Side-chain choices in a nanobody against a bacterial cysteine-rich protein

A histidine sits in a loop of the target, a bacterial CPXCG motif-containing cysteine-rich protein, offering a binder both a flat ring to rest against and nitrogens for hydrogen bonding. The site around it includes acidic loop residues, arginines, and nonpolar side chains on strands and helices.

The target sequence is: MATTVDNYFQAGWRDQQHTCAACEWKGSSRAMVMELAEDVTEYDCPVCENPLLIVVHPDIDQVQAAAASGNEEAQQQLEIIASFPRPD

The binder is a nanobody of 117 residues, with this starting sequence: QLQLVESGGGLVQAGGSLRLSCTASGSTGNMGWFRQGPGKEREFVAVIEAFDGSTYYVDSVKGRFTISRDNAKNTLYLQMNSLKSEDTAVYYCAAWLNVRGLFYYYWGKGTRVTVSS

This is the structural model for those sequences.
Amino acid sequence: MATTVDNYFQAGWRDQQHTCAACEWKGSSRAMVMELAEDVTEYDCPVCENPLLIVVHPDIDQVQAAAASGNEEAQQQLEIIASFPRPD
Amino acid sequence: QLQLVESGGGLVQAGGSLRLSCTASGSTGNMGWFRQGPGKEREFVAVIEAFDGSTYYVDSVKGRFTISRDNAKNTLYLQMNSLKSEDTAVYYCAAWLNVRGLFYYYWGKGTRVTVSS
């Protein structure tokens, strides 16, 4: 039922249109209700809360590979990670 | 350590407004506001994404609350209008990245908002 994005850095998923099978609402994840978890972010229909999109979070290897290939979001993530005090 | 310090909480009458601020001690990723009402679990209120500044809100605050961020000052804001008694809670600032194995929330100490009828 819900669409899964497992390549977080692939372009366009934030603007992809979805149709809610339960209530026929249409829109992108930008208009959905976000539910944040450690390994995924879920986006639900704003009318009926039916899950429409599950975005799997990247691991560090995926961030590094995407940054090396020129992905700007991944490069920003690495810069932020480098600025954080590392937990032990 | 990254530190987040909230301010701006207080007592306000229903229908009133408050503006919360959160100053980070360094660069952060995503930032957001969470709240914990009496006898309830901490819940999501609003998020601003690091990449493109996209904002998301829990349904109960849409149209009333506005999240914004001043990257130059490392400061996150929550403008709260048309406050209701249901909005009474301790409000927490948080920062994180959506990266598995590095998904740590950094949390502030909270600022109390009380909405009286």

Every structure here, and every gain, loss or tie in binding, is computed rather than measured. Residues are numbered sequentially along each chain, not by an antibody scheme. Each variant is compared with the parent sequence, meaning the best design up to that point.

At the outset, binder Asn98 and Arg100 lie against the histidine, target His57. Binder Leu97 meets target Ile80 and Ile81, while binder Glu49 and Asp52 form salt bridges with target Arg14 and Arg30, respectively.

The first variant combines T55S and Y56W, and the predicted call is no real difference. Binder Tyr56 lies against target Arg30, Met34 and Tyr43, whereas the larger tryptophan keeps only Tyr43. Serine gives up the faint touch of Thr55 on target Arg30. These losses appear tolerable, but the parent sequence stays.

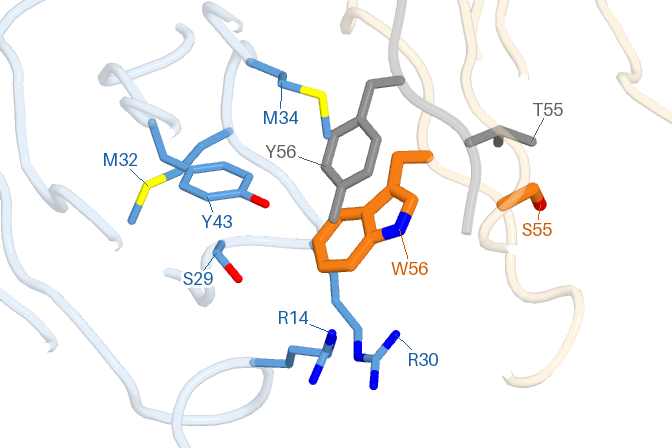
Y56W and T55S near target Arg30, Met34 and Tyr43, with old side chains gray, new ones orange and target residues blue. Dashes in these pictures mark polar contacts in a single prediction; a bond that most other predictions lack is treated as absent in the text.

Bearing the E49Y mutation, the binder is predicted to bind with about the same strength. Position 49 trades its salt bridge with target Arg14 for packing against Met34. Binder Phe44 also reaches that methionine, while binder Ser54 loses its hydrogen bond to target Arg30. New packing may offset the lost polar contacts, and the mutation is not kept.

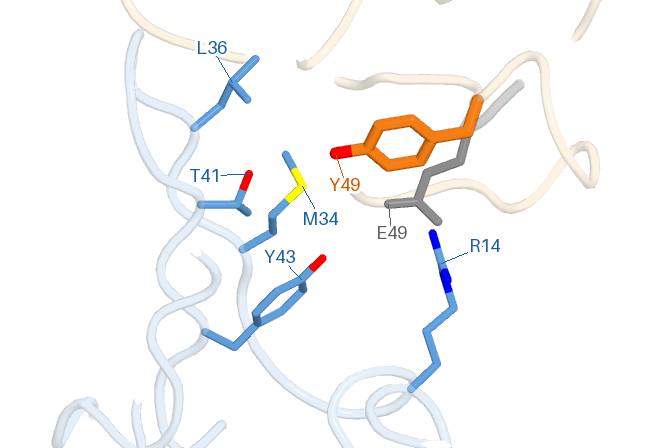
E49Y beside target Arg14, Met34 and Tyr43.

When introduced together, T28N and L97F impair predicted binding. Binder residue 28 only grazes target Ile80 and Phe84 in either form. Phe97 keeps the leucine's contacts with the helical Ile80 and Ile81 and adds target Phe84, so the contacts do not explain the decline. A rigid ring may fit the helix less well, but neither mutation is tested alone.

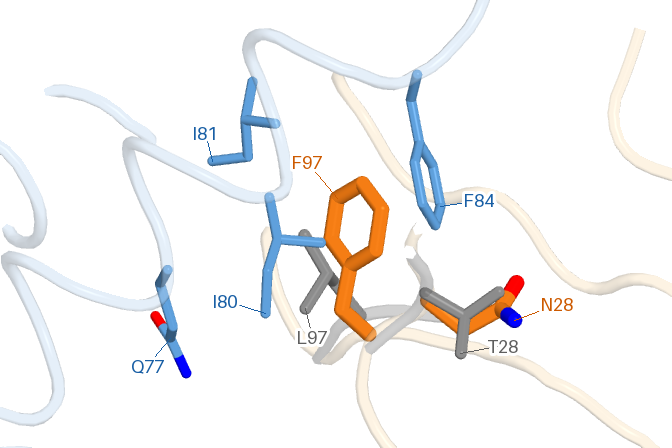
L97F and T28N with target Gln77, Ile80, Ile81 and Phe84.

The R100H variant is modelled to bind less strongly than the parent sequence. Binder Arg100 lies along target Asp39, His57 and Pro58, forms a salt bridge with Asp59, and hydrogen bonds to Gln62 and the His57 backbone. Histidine keeps the main-chain bond to target Pro58 and hydrogen bonds to Asp39, but loses the rest. Shorter and mostly uncharged, it probably cannot span this acidic patch as arginine does.

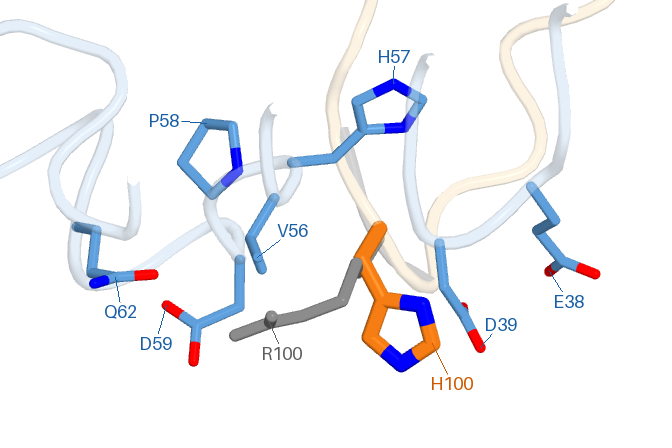
R100H among target Asp39, His57, Pro58, Asp59 and Gln62.

The next mutation is L97G, and the expected hold on the target is looser. Glycine removes the side chain that covers target Ile80 and Ile81, and the variant cannot be placed reliably on the target. Lost nonpolar packing and a more flexible binder loop are both plausible causes.

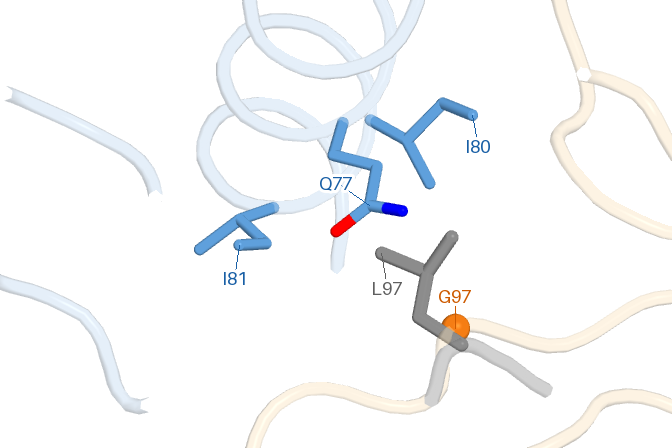
L97G opposite target Gln77, Ile80 and Ile81.

Computed binding strength for the Y56V and W96V variant is far lower than for the parent sequence. Two aromatic side chains shrink at once: Tyr56, which meets target Arg30, Met34 and Tyr43, and Trp96, which rests on target Leu36. No dependable bound arrangement emerges. The valines may leave the target's strands poorly covered, though their separate effects are unknown.

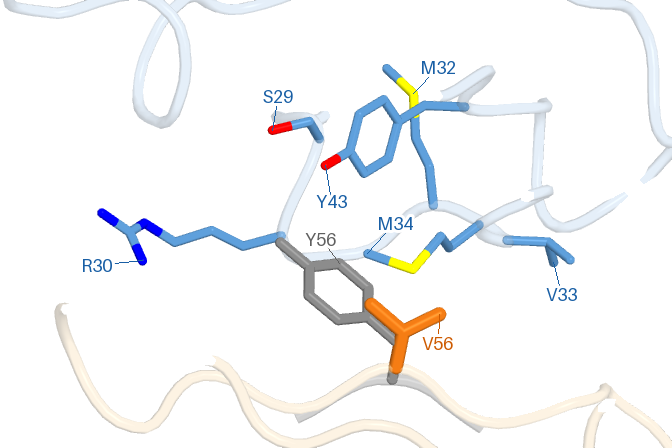
Y56V, laid onto the earlier design's pose, near target Arg30, Met34 and Tyr43.

For N98P with F103Y, the predicted call is better. Pro98 retains the asparagine's contact with target His57 and adds Tyr8. Tyr103 has no persistent partner, whereas Phe103 touched target Glu38. Elsewhere, binder Phe44 gains target Met34 and binder Leu2 loses target Phe84. Proline may stiffen the loop while presenting its ring to the aromatic residues, but the credit belongs to the pair. Both mutations enter the parent sequence.

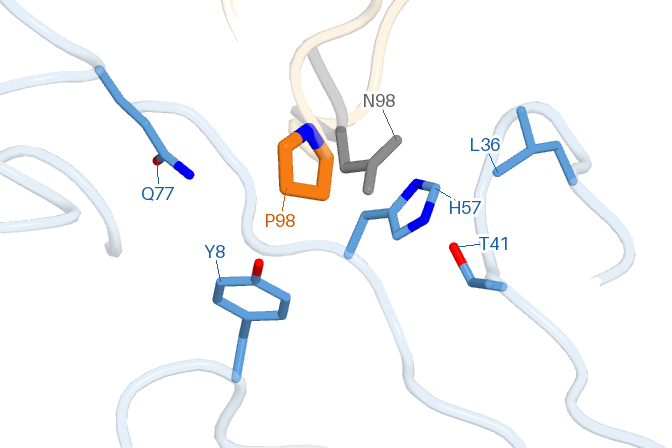
N98P beside target Tyr8, Leu36 and His57.

Bearing E49Y, this new parent sequence is predicted to bind far less strongly. As before, position 49 exchanges the salt bridge to target Arg14 for contact with Met34, and binder Ser54 loses its bond to target Arg30. Those changes alone do not explain why a formerly neutral mutation is now costly. A result in one background need not transfer to another, and Glu49 stays.

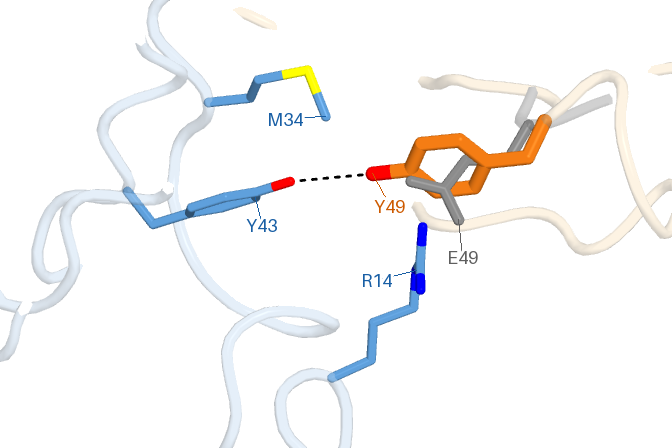
E49Y with target Arg14, Met34 and Tyr43.

Introducing Y56K and Y103F impairs modelled binding. In the current parent sequence, Tyr56 rests only on target Arg30. Lysine hydrogen bonds to the backbone of target Ser29 and Met32 and lies against Met34 and Tyr43, while neither ring at 103 has a stable contact. However, binder Phe44 loses target Met34 and binder Ser54 loses its bond to Arg30, which may outweigh the local gains.

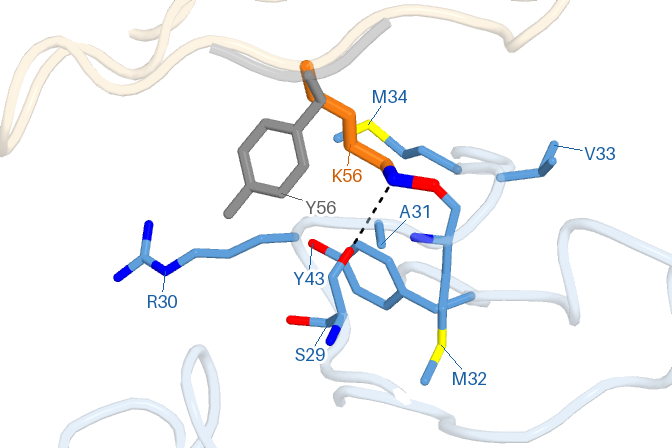
Y56K near target Ser29, Arg30, Met32, Met34 and Tyr43.

The Y56F variant is expected to bind about as strongly as the parent sequence. Phenylalanine touches target Arg30, Met34 and Tyr43, while binder Phe44 parts from Met34. The tyrosine hydroxyl thus seems to contribute little, and the mutation is not carried forward.

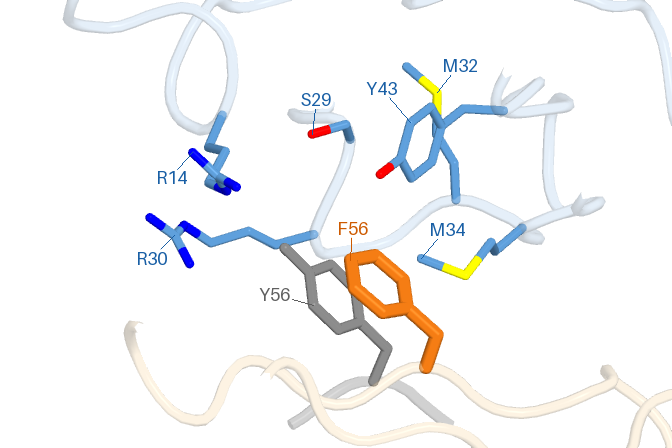
Y56F alongside target Arg30, Met34 and Tyr43.

The mutations are now E49Y and Y56G, and the predicted hold is tighter. Tyr49 replaces the salt bridge by lying against target Arg14 and hydrogen bonding to target Tyr43. Gly56 only brushes target Arg30, but neighbouring binder Tyr57 gains a main-chain hydrogen bond with that arginine, and binder Asp59 reaches target Pro46.

Since E49Y alone fares far worse in the same parent sequence, Y56G makes the difference when Tyr49 is present. Removing the ring at 56 may let the new tyrosine and the nearby backbone settle differently. Both mutations are carried forward.

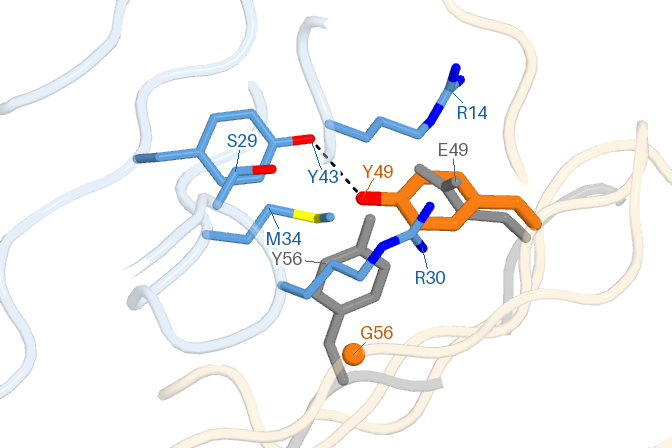
E49Y and Y56G with target Arg14, Arg30, Met34 and Tyr43.

Predicted binding for the Y49K and Y103N variant is far weaker than for the parent sequence. Lys49 leaves target Arg14 and Tyr43 for Met34 and a hydrogen bond to Thr41. Asn103 hydrogen bonds to target Glu38, against which Tyr103 now rests in the parent sequence. The binder shifts, and its Phe44 loses target Val33 and Met34. A positive charge near target Arg14 may contribute, although the two mutations are not separated.

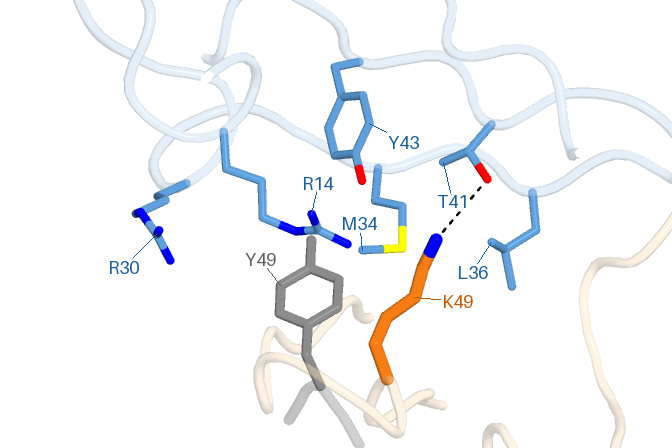
Y49K among target Arg14, Met34, Thr41 and Tyr43.

For T28I with P98N, the computed call is far worse. Binder residue 28 remains at the fringe of the interface. Asn98 keeps the proline's contacts with target Tyr8 and His57 and even adds hydrogen bonds to Thr41 and His57. Yet binder Arg100 loses its salt bridge to target Asp59, and binder Tyr49 its bond to target Tyr43. This is consistent with proline helping to position other residues.

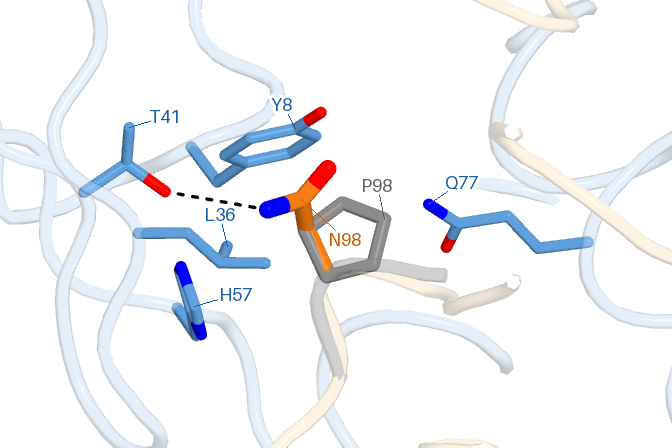
P98N near target Tyr8, Thr41 and His57.

Bearing L97F and P98S, the binder is expected to bind much less strongly. Phe97 contacts target Ile81 and Phe84 instead of Ile80 and Ile81, and Ser98 keeps target His57 but loses Tyr8. The binder moves, breaking the bond between its Tyr49 and target Tyr43. Extra bulk beside a more flexible backbone may disturb how the loop sits.

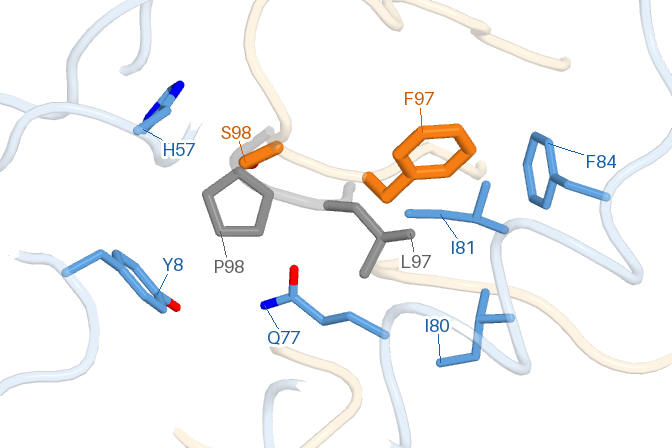
P98S and L97F with target Tyr8, His57, Ile80, Ile81 and Phe84.

When introduced into this binder, G29I and Y49Q greatly impair predicted binding. Ile29 presses on target Gln77 and Ile80, where glycine hardly made contact. Gln49 preserves the hydrogen bond to target Tyr43 but lies against Met34 instead of Arg14. The binder again shifts, and its Phe44 loses target Val33 and Met34. Either the added bulk or the missing ring could be responsible.

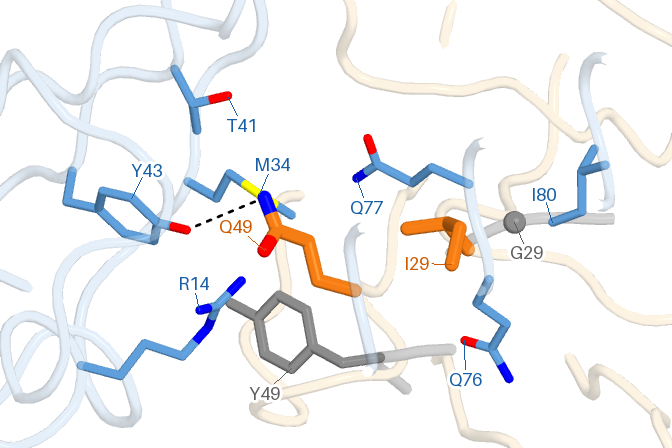
Y49Q and G29I with target Arg14, Met34, Tyr43, Gln77 and Ile80.

The variant with Y49W and R100M is modelled to bind far less strongly than the parent sequence. Trp49 merely skims target Arg14 and Tyr43, so an aromatic ring alone does not reproduce the tyrosine's contacts. Met100 retains packing on target His57 and the main-chain bond to Pro58, but has no charge to pair with Asp59 and loses the bond to Gln62. The loss of polar contacts at both sites is a likely cause.

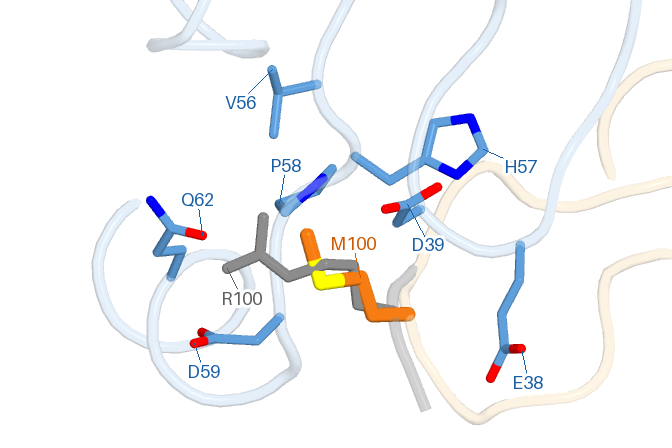
R100M beside target Asp39, His57, Pro58, Asp59 and Gln62.

With L97Y and Y104A, the expected hold on the target is much looser. In the parent sequence, Leu97 and Tyr104 together cover target Ile80, Ile81 and Phe84. The variant puts a larger, more polar group at one position and removes the ring from the other. This may spoil the nonpolar fit, but there is no trustworthy model of the complex to confirm it.

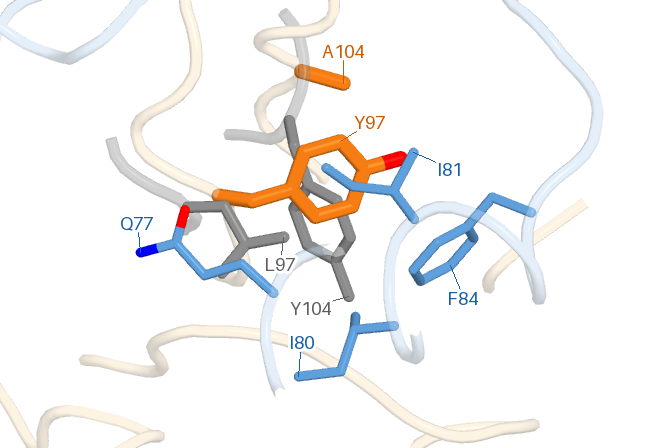
L97Y and Y104A opposite target Ile80, Ile81 and Phe84.

Computed binding strength for the Y105E variant is higher than for the parent sequence. Glutamate keeps the contact with target Leu36 but gives up the tyrosine's hydrogen bonds to target His57 and the Ala37 backbone. Elsewhere, the backbones of binder Thr55 and Asp59 gain hydrogen bonds to target Arg30 and Ala31, respectively, and binder Val99 reaches target Gln77. The local contacts do not explain the gain, which may come from better seating overall. The mutation is kept.

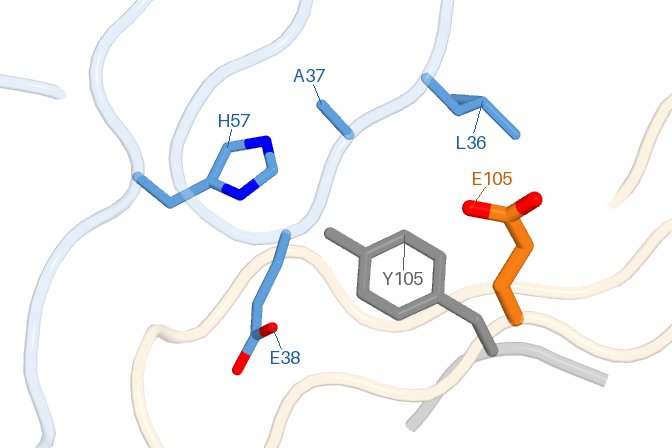
Y105E near target Leu36, Ala37, Glu38 and His57.

The best design overall carries E49Y, Y56G, N98P, F103Y and Y105E. It is predicted to bind far better than the starting nanobody, and its interface is modelled with confidence.

Its sequence is: QLQLVESGGGLVQAGGSLRLSCTASGSTGNMGWFRQGPGKEREFVAVIYAFDGSTGYVDSVKGRFTISRDNAKNTLYLQMNSLKSEDTAVYYCAAWLPVRGLYYEYWGKGTRVTVSS

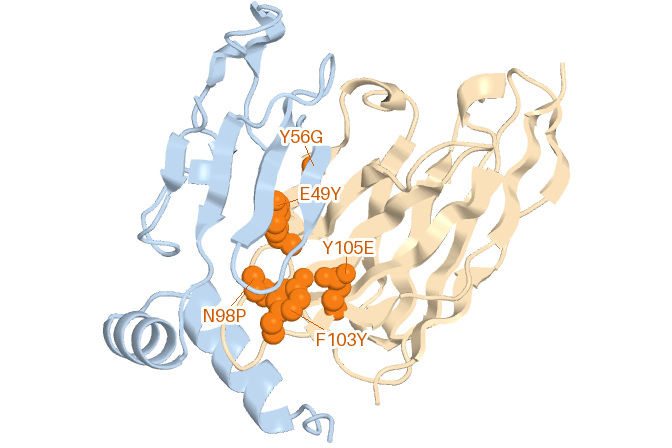
The whole final complex, with the target pale blue, the binder pale orange and side chains that differ from the start as orange spheres.

The predictions favor a binder whose loop at 97 to 100 joins the target's nonpolar helix to the acidic surroundings of His57. Leucine at 97 suits target Ile80 and Ile81; glycine is worse, as is every paired variant with a ring there. Arginine at 100 supplies the length and charge to reach target Asp59. Proline at 98, adopted together with Tyr103, rests on target Tyr8 and His57. Binder Trp96 covers target Met34 and Leu36, and binder Tyr104 covers Ile80 and Phe84, though the case for keeping these rings comes only from paired mutations.

Across the site, the predictions favor tyrosine at 49, against target Arg14 and Tyr43, provided that glycine occupies 56. At 105 they prefer glutamate to tyrosine. They argue against the variants that put lysine, glutamine or tryptophan at 49, replace Pro98, or remove the charge at 100, and against added contacts that come at the price of unseating the rest of the interface.